# Substitutions in a nanobody against a MarR family regulator

The target is a DNA-binding MarR family transcriptional regulator from Gammaproteobacteria.

Target sequence: MEKRLFFLLNMSQHRLYKHVDQRSEKDLGVTIKQLAALYLLAKNEGCQLKAMCDGLGLNNSAVTGLTQRLEKNALIRREACSIDRRASQLYLTEKGQSKIEAAAPLLQEMNEAIQGEFSDEEITIVTRFLNHLMERF

Starting nanobody, numbered sequentially: QVKLEESGGGLVQAGRSLRLSCAASEHLDNYLAVGWFRQAPGKERESVAVIWIARNRTSYADSVKGRFTISRDNAKKTLYLQMNSLKPEDTAVYYCAALEDLFGPYDSWGQGTQVTVSS

Structure prediction before any mutation:
């Protein structure tokens, strides 16, 4: 049994996200990162690129490419900021909202698969541990 | 966490109707979505009908479209599922659930109410 927490965290996240991305692209035509961006925008409509960078933990170049692809696919739209015309405000389209809604069954399936045979009590311990890591670092 | 309690299940003949209710311990307005799920013996739990709160949009499983209607009464903190033209394949335990975050689990579930549809 693997006991190295550093290895377990890294490799389990990698394997999980690879699987979820493959399913999301096949079933929905978007990556998990694109879904995260759509959902972040749904909660923060009218935000600028910086808010997306901060919320996704991605640099400007990565978010620029991500939002350009989402815009090309009509999942988001841009409007020039009334205060600073060099900045754009980002908005979710109806198609973008529909994509979030279509993603929910897939994400529920994935959450159920993550828990697997473990009880709710066992998962509570795991989530407490993972939240500790998020707060500590 | 919201506490959810389903009621209204029972044994009915195919072609008849049932109305399920889900009483919530708090208002559902702050959730991303609320909905009905079902689990037949030996099958995985599946989404039946969902209300997306912010835009008040509904979504339905293909197998129930046109037959089932989801609704809510915010003043009564109650979610409903009107099930018309019931079929034997609708036999399952029905659960209501609330979703706070798209990437999180449905972590507020009721205990379920049995619906059995005889042919």
């Amino acid at each position: 049994m693997e006991k190295r927490l550093f290895f377990l965290l890294n490799m389990s996240q990698h394997r999980l996200y690879k699987h979820v991305d493959q399913r999301s692209e096949k079933d929905l035509g978007v990556t998990i990162k694109q879904l995260a961006a759509l959902y972040l925008l749904a909660k923060n409509e009218g935000c600028q690129l910086k808010a997306m960078c901060d919320g996704l933990g991605l640099n400007n170049s990565a978010v620029t490419g991500l939002t350009q692809r989402l815009e090309k696919n009509a999942l988001i739209r841009r409007e020039a900021c009334s205060i600073d015309r060099r900045a754009s405000q980002l908005y979710l389209t109806e198609k973008g909202q529909s994509k979030i809604e279509a993603a929910a069954p897939l994400l529920q399936e994935m959450n159920e698969a993550i828990q697997g045979e473990f009880s709710d009590e066992e998962i509570t311990i795991v989530t407490r541990f993972l939240n500790h890591l998020m707060e500590r670092f | 966490q919201v506490k959810l309690e389903e009621s209204g299940g029972g044994l009915v003949q195919a072609g008849r109707s049932l109305r399920l209710s889900c009483a919530a311990s708090e208002h559902l307005d702050n959730y991303l979505a609320v909905g009905w799920f079902r689990q037949a013996p030996g099958k995985e739990r599946e989404s039946v009908a969902v209300i997306w709160i912010a835009r008040n949009r509904t979504s339905y499983a293909d197998s129930v479209k046109g037959r089932f209607t989801i609704s809510r009464d915010n003043a009564k903190k109650t979610l409903y599922l009107q099930m018309n033209s019931l079929k034997p394949e609708d036999t399952a335990v029905y659960y209501c659930a609330a979703l706070e975050d798209l990437f999180g689990p449905y972590d507020s579930w009721g205990q379920g109410t049995q619906v059995t549809v005889s042919s």

All structures and binding effects here are model predictions, and experiments might show otherwise.

## Trial 1: L102Y

Binder L102, in CDR3, packs against target Y39, I100, A104 and L107 and makes a backbone hydrogen bond to Y39. With tyrosine here, the prediction is greatly reduced binding, so the starting sequence remains the working design.

The variant has no reliable pose. A rigid ring with a polar tip probably fits poorly in the hydrophobic space that leucine occupies.

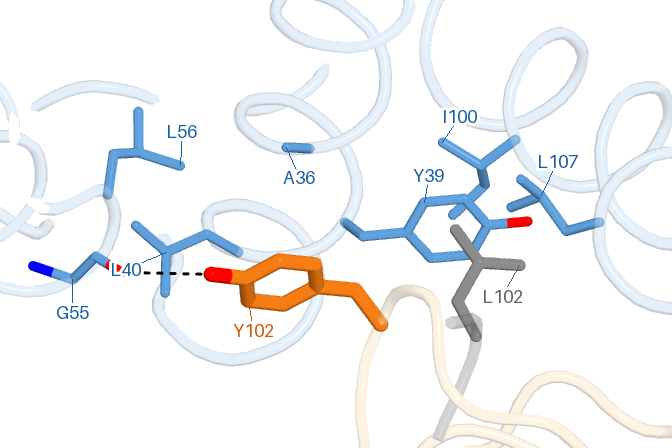
L102Y near target Y39, I100 and L107, with the old side chain gray, the new one orange and target residues blue. Each close-up shows one of several predicted models, with close polar atoms joined by dashes; the discussion ignores those that don't recur across predictions.

## Trial 2: D101G

Binder D101, also in CDR3, lies against target Y39 and hydrogen-bonds to it. Introduced into the working design, D101G produces a large predicted loss in binding and is dropped.

The complex cannot be modelled with confidence. Glycine removes the side chain and frees the backbone, which may unsettle the neighbouring hydrophobic residues of the loop.

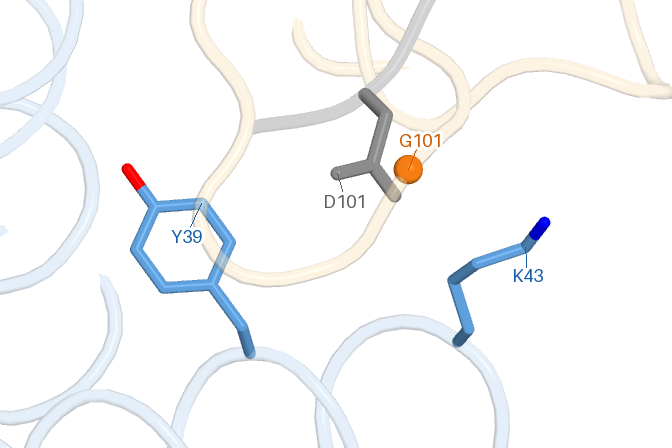
D101G beside target Y39 and K43.

## Trial 3: G104P

Binder G104 makes a backbone hydrogen bond to target N111. Variant G104P is predicted to be strongly affinity-lowering and is not kept.

No dependable structure emerges. Proline has no backbone NH and permits few backbone angles, and either property could disrupt this part of CDR3.

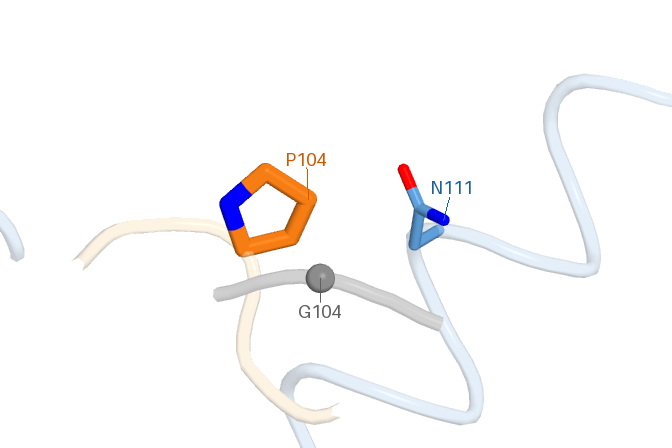
G104P beside target N111.

## Trial 4: D101N

This substitution replaces the binder's aspartate, which packs and hydrogen-bonds with target Y39, with its neutral amide counterpart. In silico, affinity is on par with the working design, which retains D101.

N101 still rests on Y39 but loses the hydrogen bond. The backbone bond to Y39 passes from binder L102 to binder E100, and binder R55 gains a bond to the backbone of target L92. Side-chain shape seems to matter more here than charge.

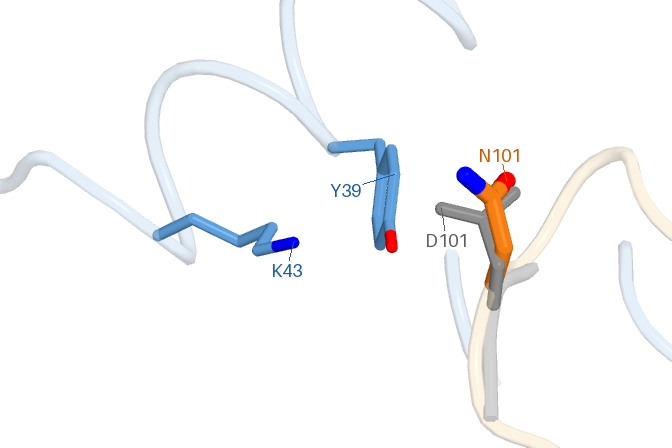
D101N with target Y39 and K43.

## Trial 5: L102M

Methionine replaces the binder leucine that sits among target Y39, I100, A104 and L107. With L102M, the binder is predicted to bind far worse, and leucine stays.

The model finds no convincing placement. Since tyrosine also fares badly, hydrophobic character alone appears insufficient, and the site may need leucine's compact, branched shape.

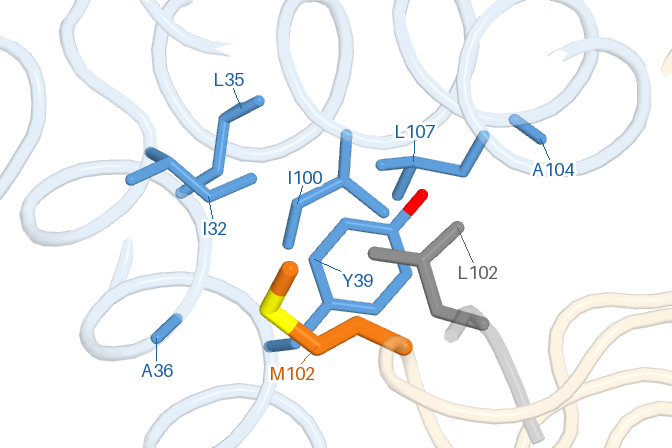
L102M among target residues including Y39, I100, A104 and L107.

## Trial 6: F103W

Binder F103 packs against target L35, A36, Y39 and L107, while its backbone hydrogen-bonds to N111. The predicted binding call for F103W is a gain, and it joins the working design.

W103 keeps all these contacts and also reaches target I32. Elsewhere, binder L102 now touches target L35, binder R55 bonds to the backbone of target L92, and binder G104 loses its bond to N111. The larger indole probably fills this hydrophobic pocket between helices more completely.

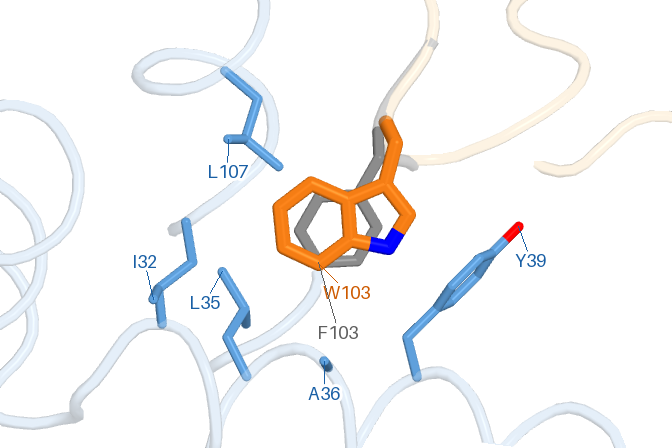
F103W among target I32, L35, A36, Y39 and L107.

## Trial 7: P105Q

Binder P105 in CDR3 rests against target N111. Replacing it with glutamine is predicted to enhance binding, so Q105 is carried forward alongside W103.

Q105 lies against the same target residue. Binder G104 gains a backbone hydrogen bond to target Q108, and binder L102 trades contact with target L35 for target A103. Removing proline's constraint may let the loop settle better along the helix.

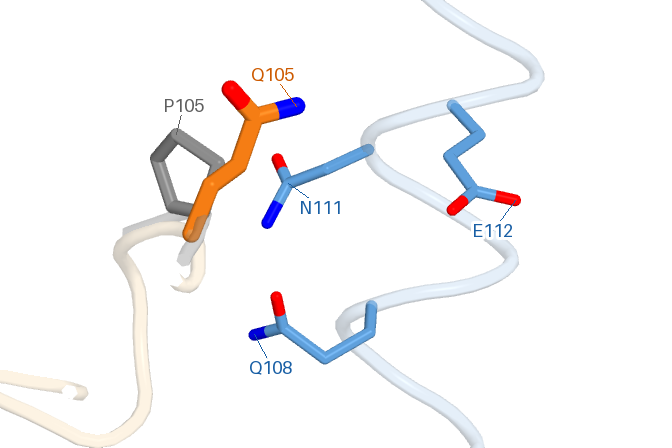
P105Q near target Q108, N111 and E112.

## Trial 8: R57L

Binder R57, in CDR2, forms salt bridges with target E94 and E101, hydrogen-bonds to S98, and packs against Q97 and E101. Placed in the working design, R57L produces a large loss in computed binding and is discarded.

L57 retains only the contact with Q97. Leucine offers neither charge nor side-chain hydrogen bonds, which likely makes it a poor partner for this acidic helix face.

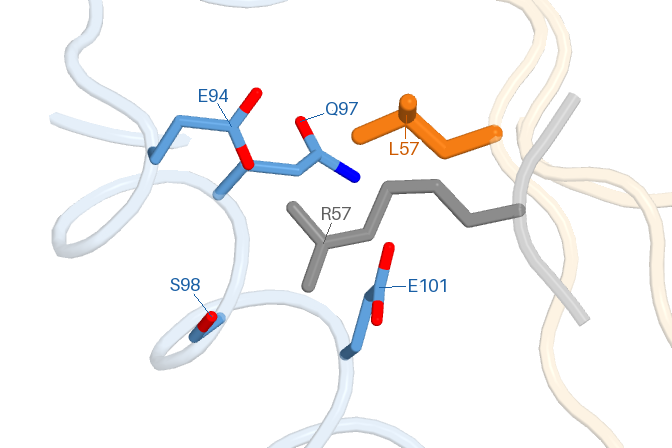
R57L facing target E94, Q97, S98 and E101.

## Trial 9: Y106G

Binder Y106, late in CDR3, makes a backbone hydrogen bond to target Q108. Variant Y106G is classed as sharply affinity-lowering in the prediction, so tyrosine remains.

Its binding mode is uncertain. Glycine could in principle make the same backbone bond, so that contact does not explain the loss. Added flexibility or the missing ring may be responsible.

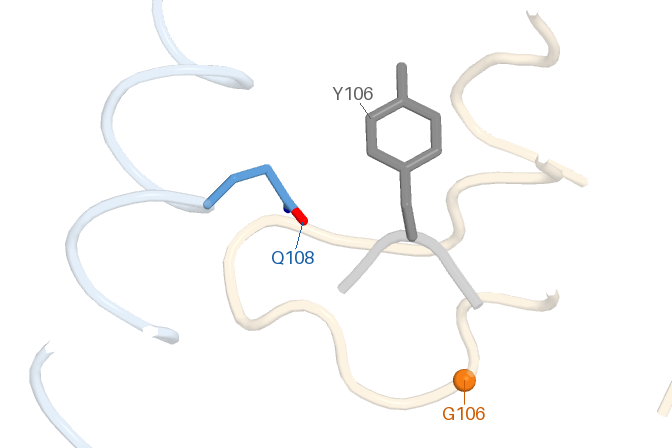
Y106G, overlaid on the earlier design's pose, beside target Q108.

## Trial 10: R57E

This substitution reverses the charge of the binder arginine that pairs with target E94 and E101 and bonds to S98. In silico, affinity declines steeply relative to the working design, which is unchanged.

E57 places a negative charge close to both target glutamates. Repulsion probably adds to the cost of losing the salt bridges.

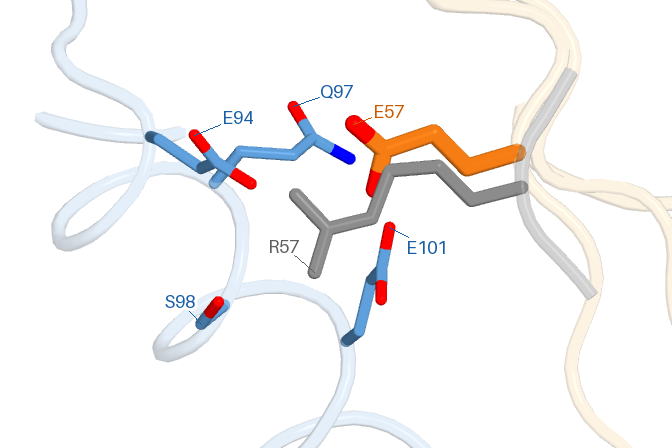
R57E facing target E94, Q97, S98 and E101.

## Trial 11: D101V

In the working design at this point, binder D101 simply packs against target Y39. As for D101V, the binder is expected to bind much worse, and the substitution is set aside.

No trustworthy pose is found. Valine is nonpolar and branches close to the backbone. Together, the glycine, asparagine and valine results suggest a need for a small polar side chain shaped like aspartate.

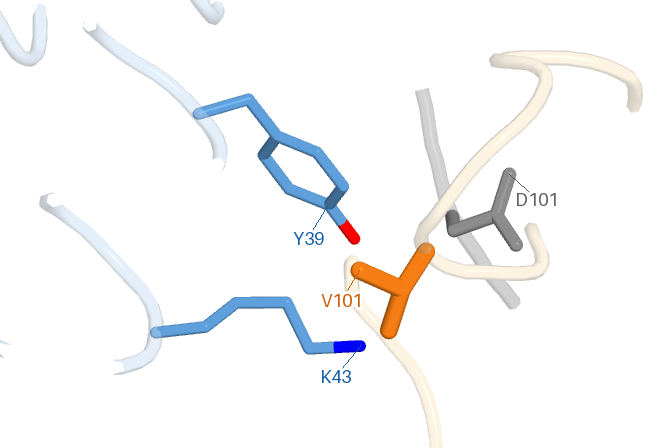
D101V, overlaid on the earlier design's pose, near target Y39 and K43.

## Trial 12: Y106S

Serine keeps a hydroxyl but removes the ring of binder Y106, whose backbone bonds to target Q108. The computed binding call is a large loss, and the working design keeps Y106.

The model cannot place this variant confidently. A hydroxyl on so short a side chain appears to be no replacement for tyrosine.

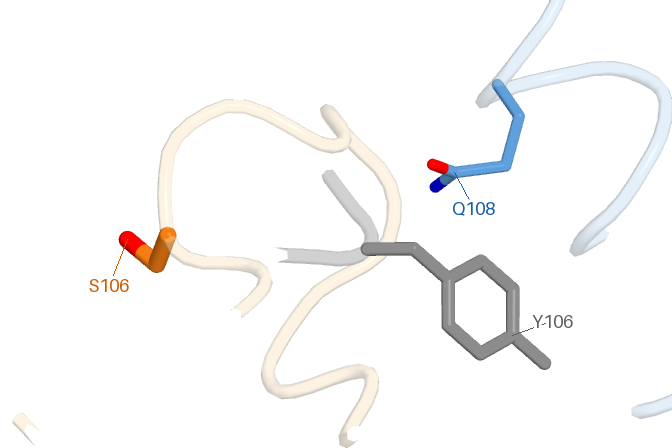
Y106S, overlaid on the earlier design's pose, beside target Q108.

## Trial 13: Y106A

Alanine leaves just a methyl group on binder residue 106, which hydrogen-bonds to target Q108 through its backbone. The prediction is severely reduced binding, so Y106A is not adopted.

Again the pose is unreliable. Three small replacements give the same result, pointing to lost bulk more than to glycine's flexibility. The ring may support the CDR3 conformation, though the contacts do not establish this.

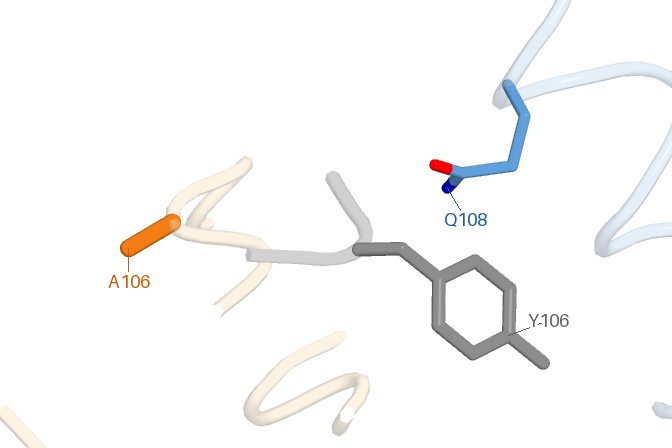
Y106A, overlaid on the earlier design's pose, beside target Q108.

## Trial 14: R55H

Binder R55, in CDR2, forms salt bridges with target E45 and E94, bonds to the backbone of L92, and packs against E94 and Q97. Introducing R55H produces a predicted loss in binding, and arginine stays.

H55 packs against and hydrogen-bonds to Q97 but loses the other contacts. Shorter and mostly neutral, histidine probably cannot link the target's E45 loop and E94 helix as arginine does.

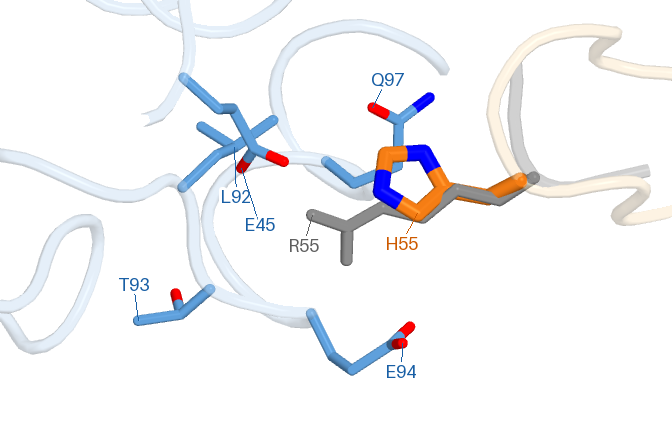
R55H near target E45, L92, T93, E94 and Q97.

## Trial 15: G104R

Binder G104 now makes backbone hydrogen bonds to both target Q108 and N111. Variant G104R is predicted to be affinity-enhancing and enters the working design.

R104 keeps the bond to Q108, loses the one to N111 and gains no contact, so the contacts do not explain the improvement. Arginine may restrain the loop more than glycine does while avoiding proline's rigid ring and missing NH.

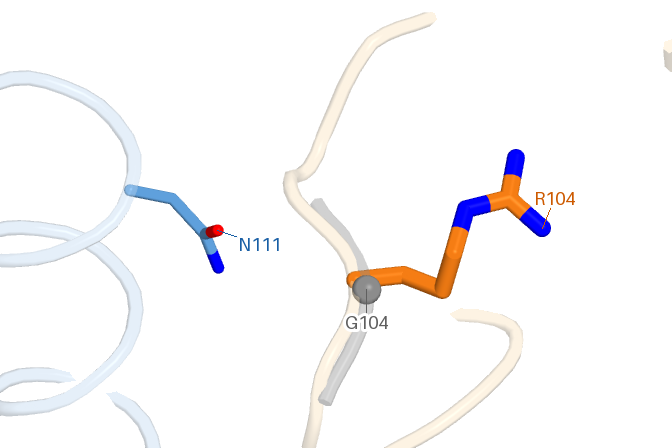
G104R beside target N111.

## Trial 16: R57Q

Glutamine replaces the binder arginine that forms salt bridges with target E94 and E101, bonds to S98 and packs against Q97. In silico, affinity falls far below that of the working design, so R57 is retained.

Q57 only grazes the two glutamates. With nonpolar, acidic and neutral polar replacements all faring badly, this position seems to need both reach and positive charge.

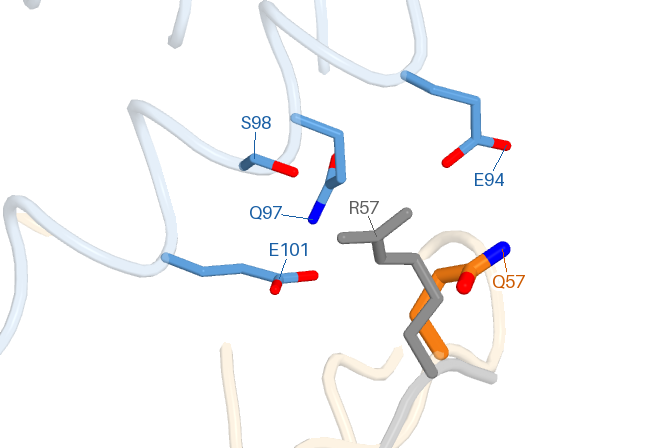
R57Q facing target E94, Q97, S98 and E101.

## Trial 17: L99F

Binder L99, in CDR3, makes only marginal contact with target A104 and Q108. With L99F, the binder is predicted to bind far worse, and leucine is kept.

The variant has no well-defined pose, and leucine's slight contacts do not account for that. The larger ring may crowd the loop or the nearby target helix.

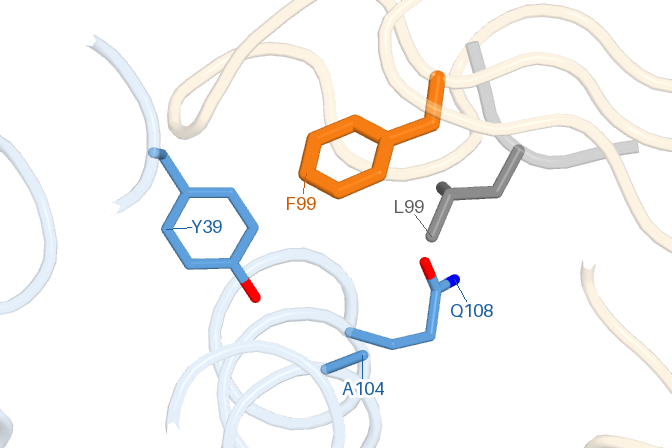
L99F near target Y39, A104 and Q108.

## The final design

The best design carries F103W, P105Q and G104R. Its predicted binding is far better than that of the starting nanobody, and its interface is modelled with confidence.

Final sequence: QVKLEESGGGLVQAGRSLRLSCAASEHLDNYLAVGWFRQAPGKERESVAVIWIARNRTSYADSVKGRFTISRDNAKKTLYLQMNSLKPEDTAVYYCAALEDLWRQYDSWGQGTQVTVSS

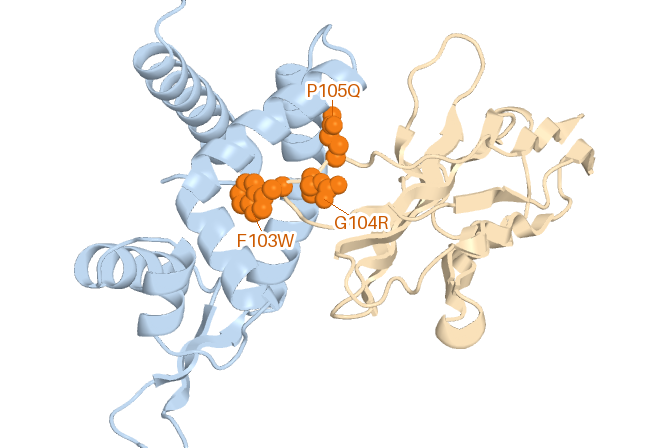
The whole final complex, with the target pale blue, the binder pale orange and the side chains that differ from the start as orange spheres.

## What this target wants from a binder

The predictions favor a hydrophobic CDR3 tip. Tryptophan at binder position 103 fills the space among target I32, L35, A36, Y39 and L107, while leucine at 102 fits against target Y39, I100, A103, A104 and L107. Binder L32 and W52, both untested, add packing against target Y39 and against target E101 and A104, respectively.

They also favor long, positive side chains in CDR2. Binder R55 pairs with target E45 and E94, and binder R57 with target E94 and E101. Shorter, uncharged or acidic replacements are best avoided, especially at 57.

Around the CDR3 tip, binder position 101 suits a small polar residue. The final aspartate bonds to target Y39 and pairs with K43, although asparagine scores similarly in the starting design. Binder R104, Q105 and Y106 are favored along the target helix bearing Q108 and N111, possibly through loop shape. Within the binder, the predictions argue against phenylalanine at 99, glycine or valine at 101, tyrosine or methionine at 102, proline at 104 or 105, and small residues at 106.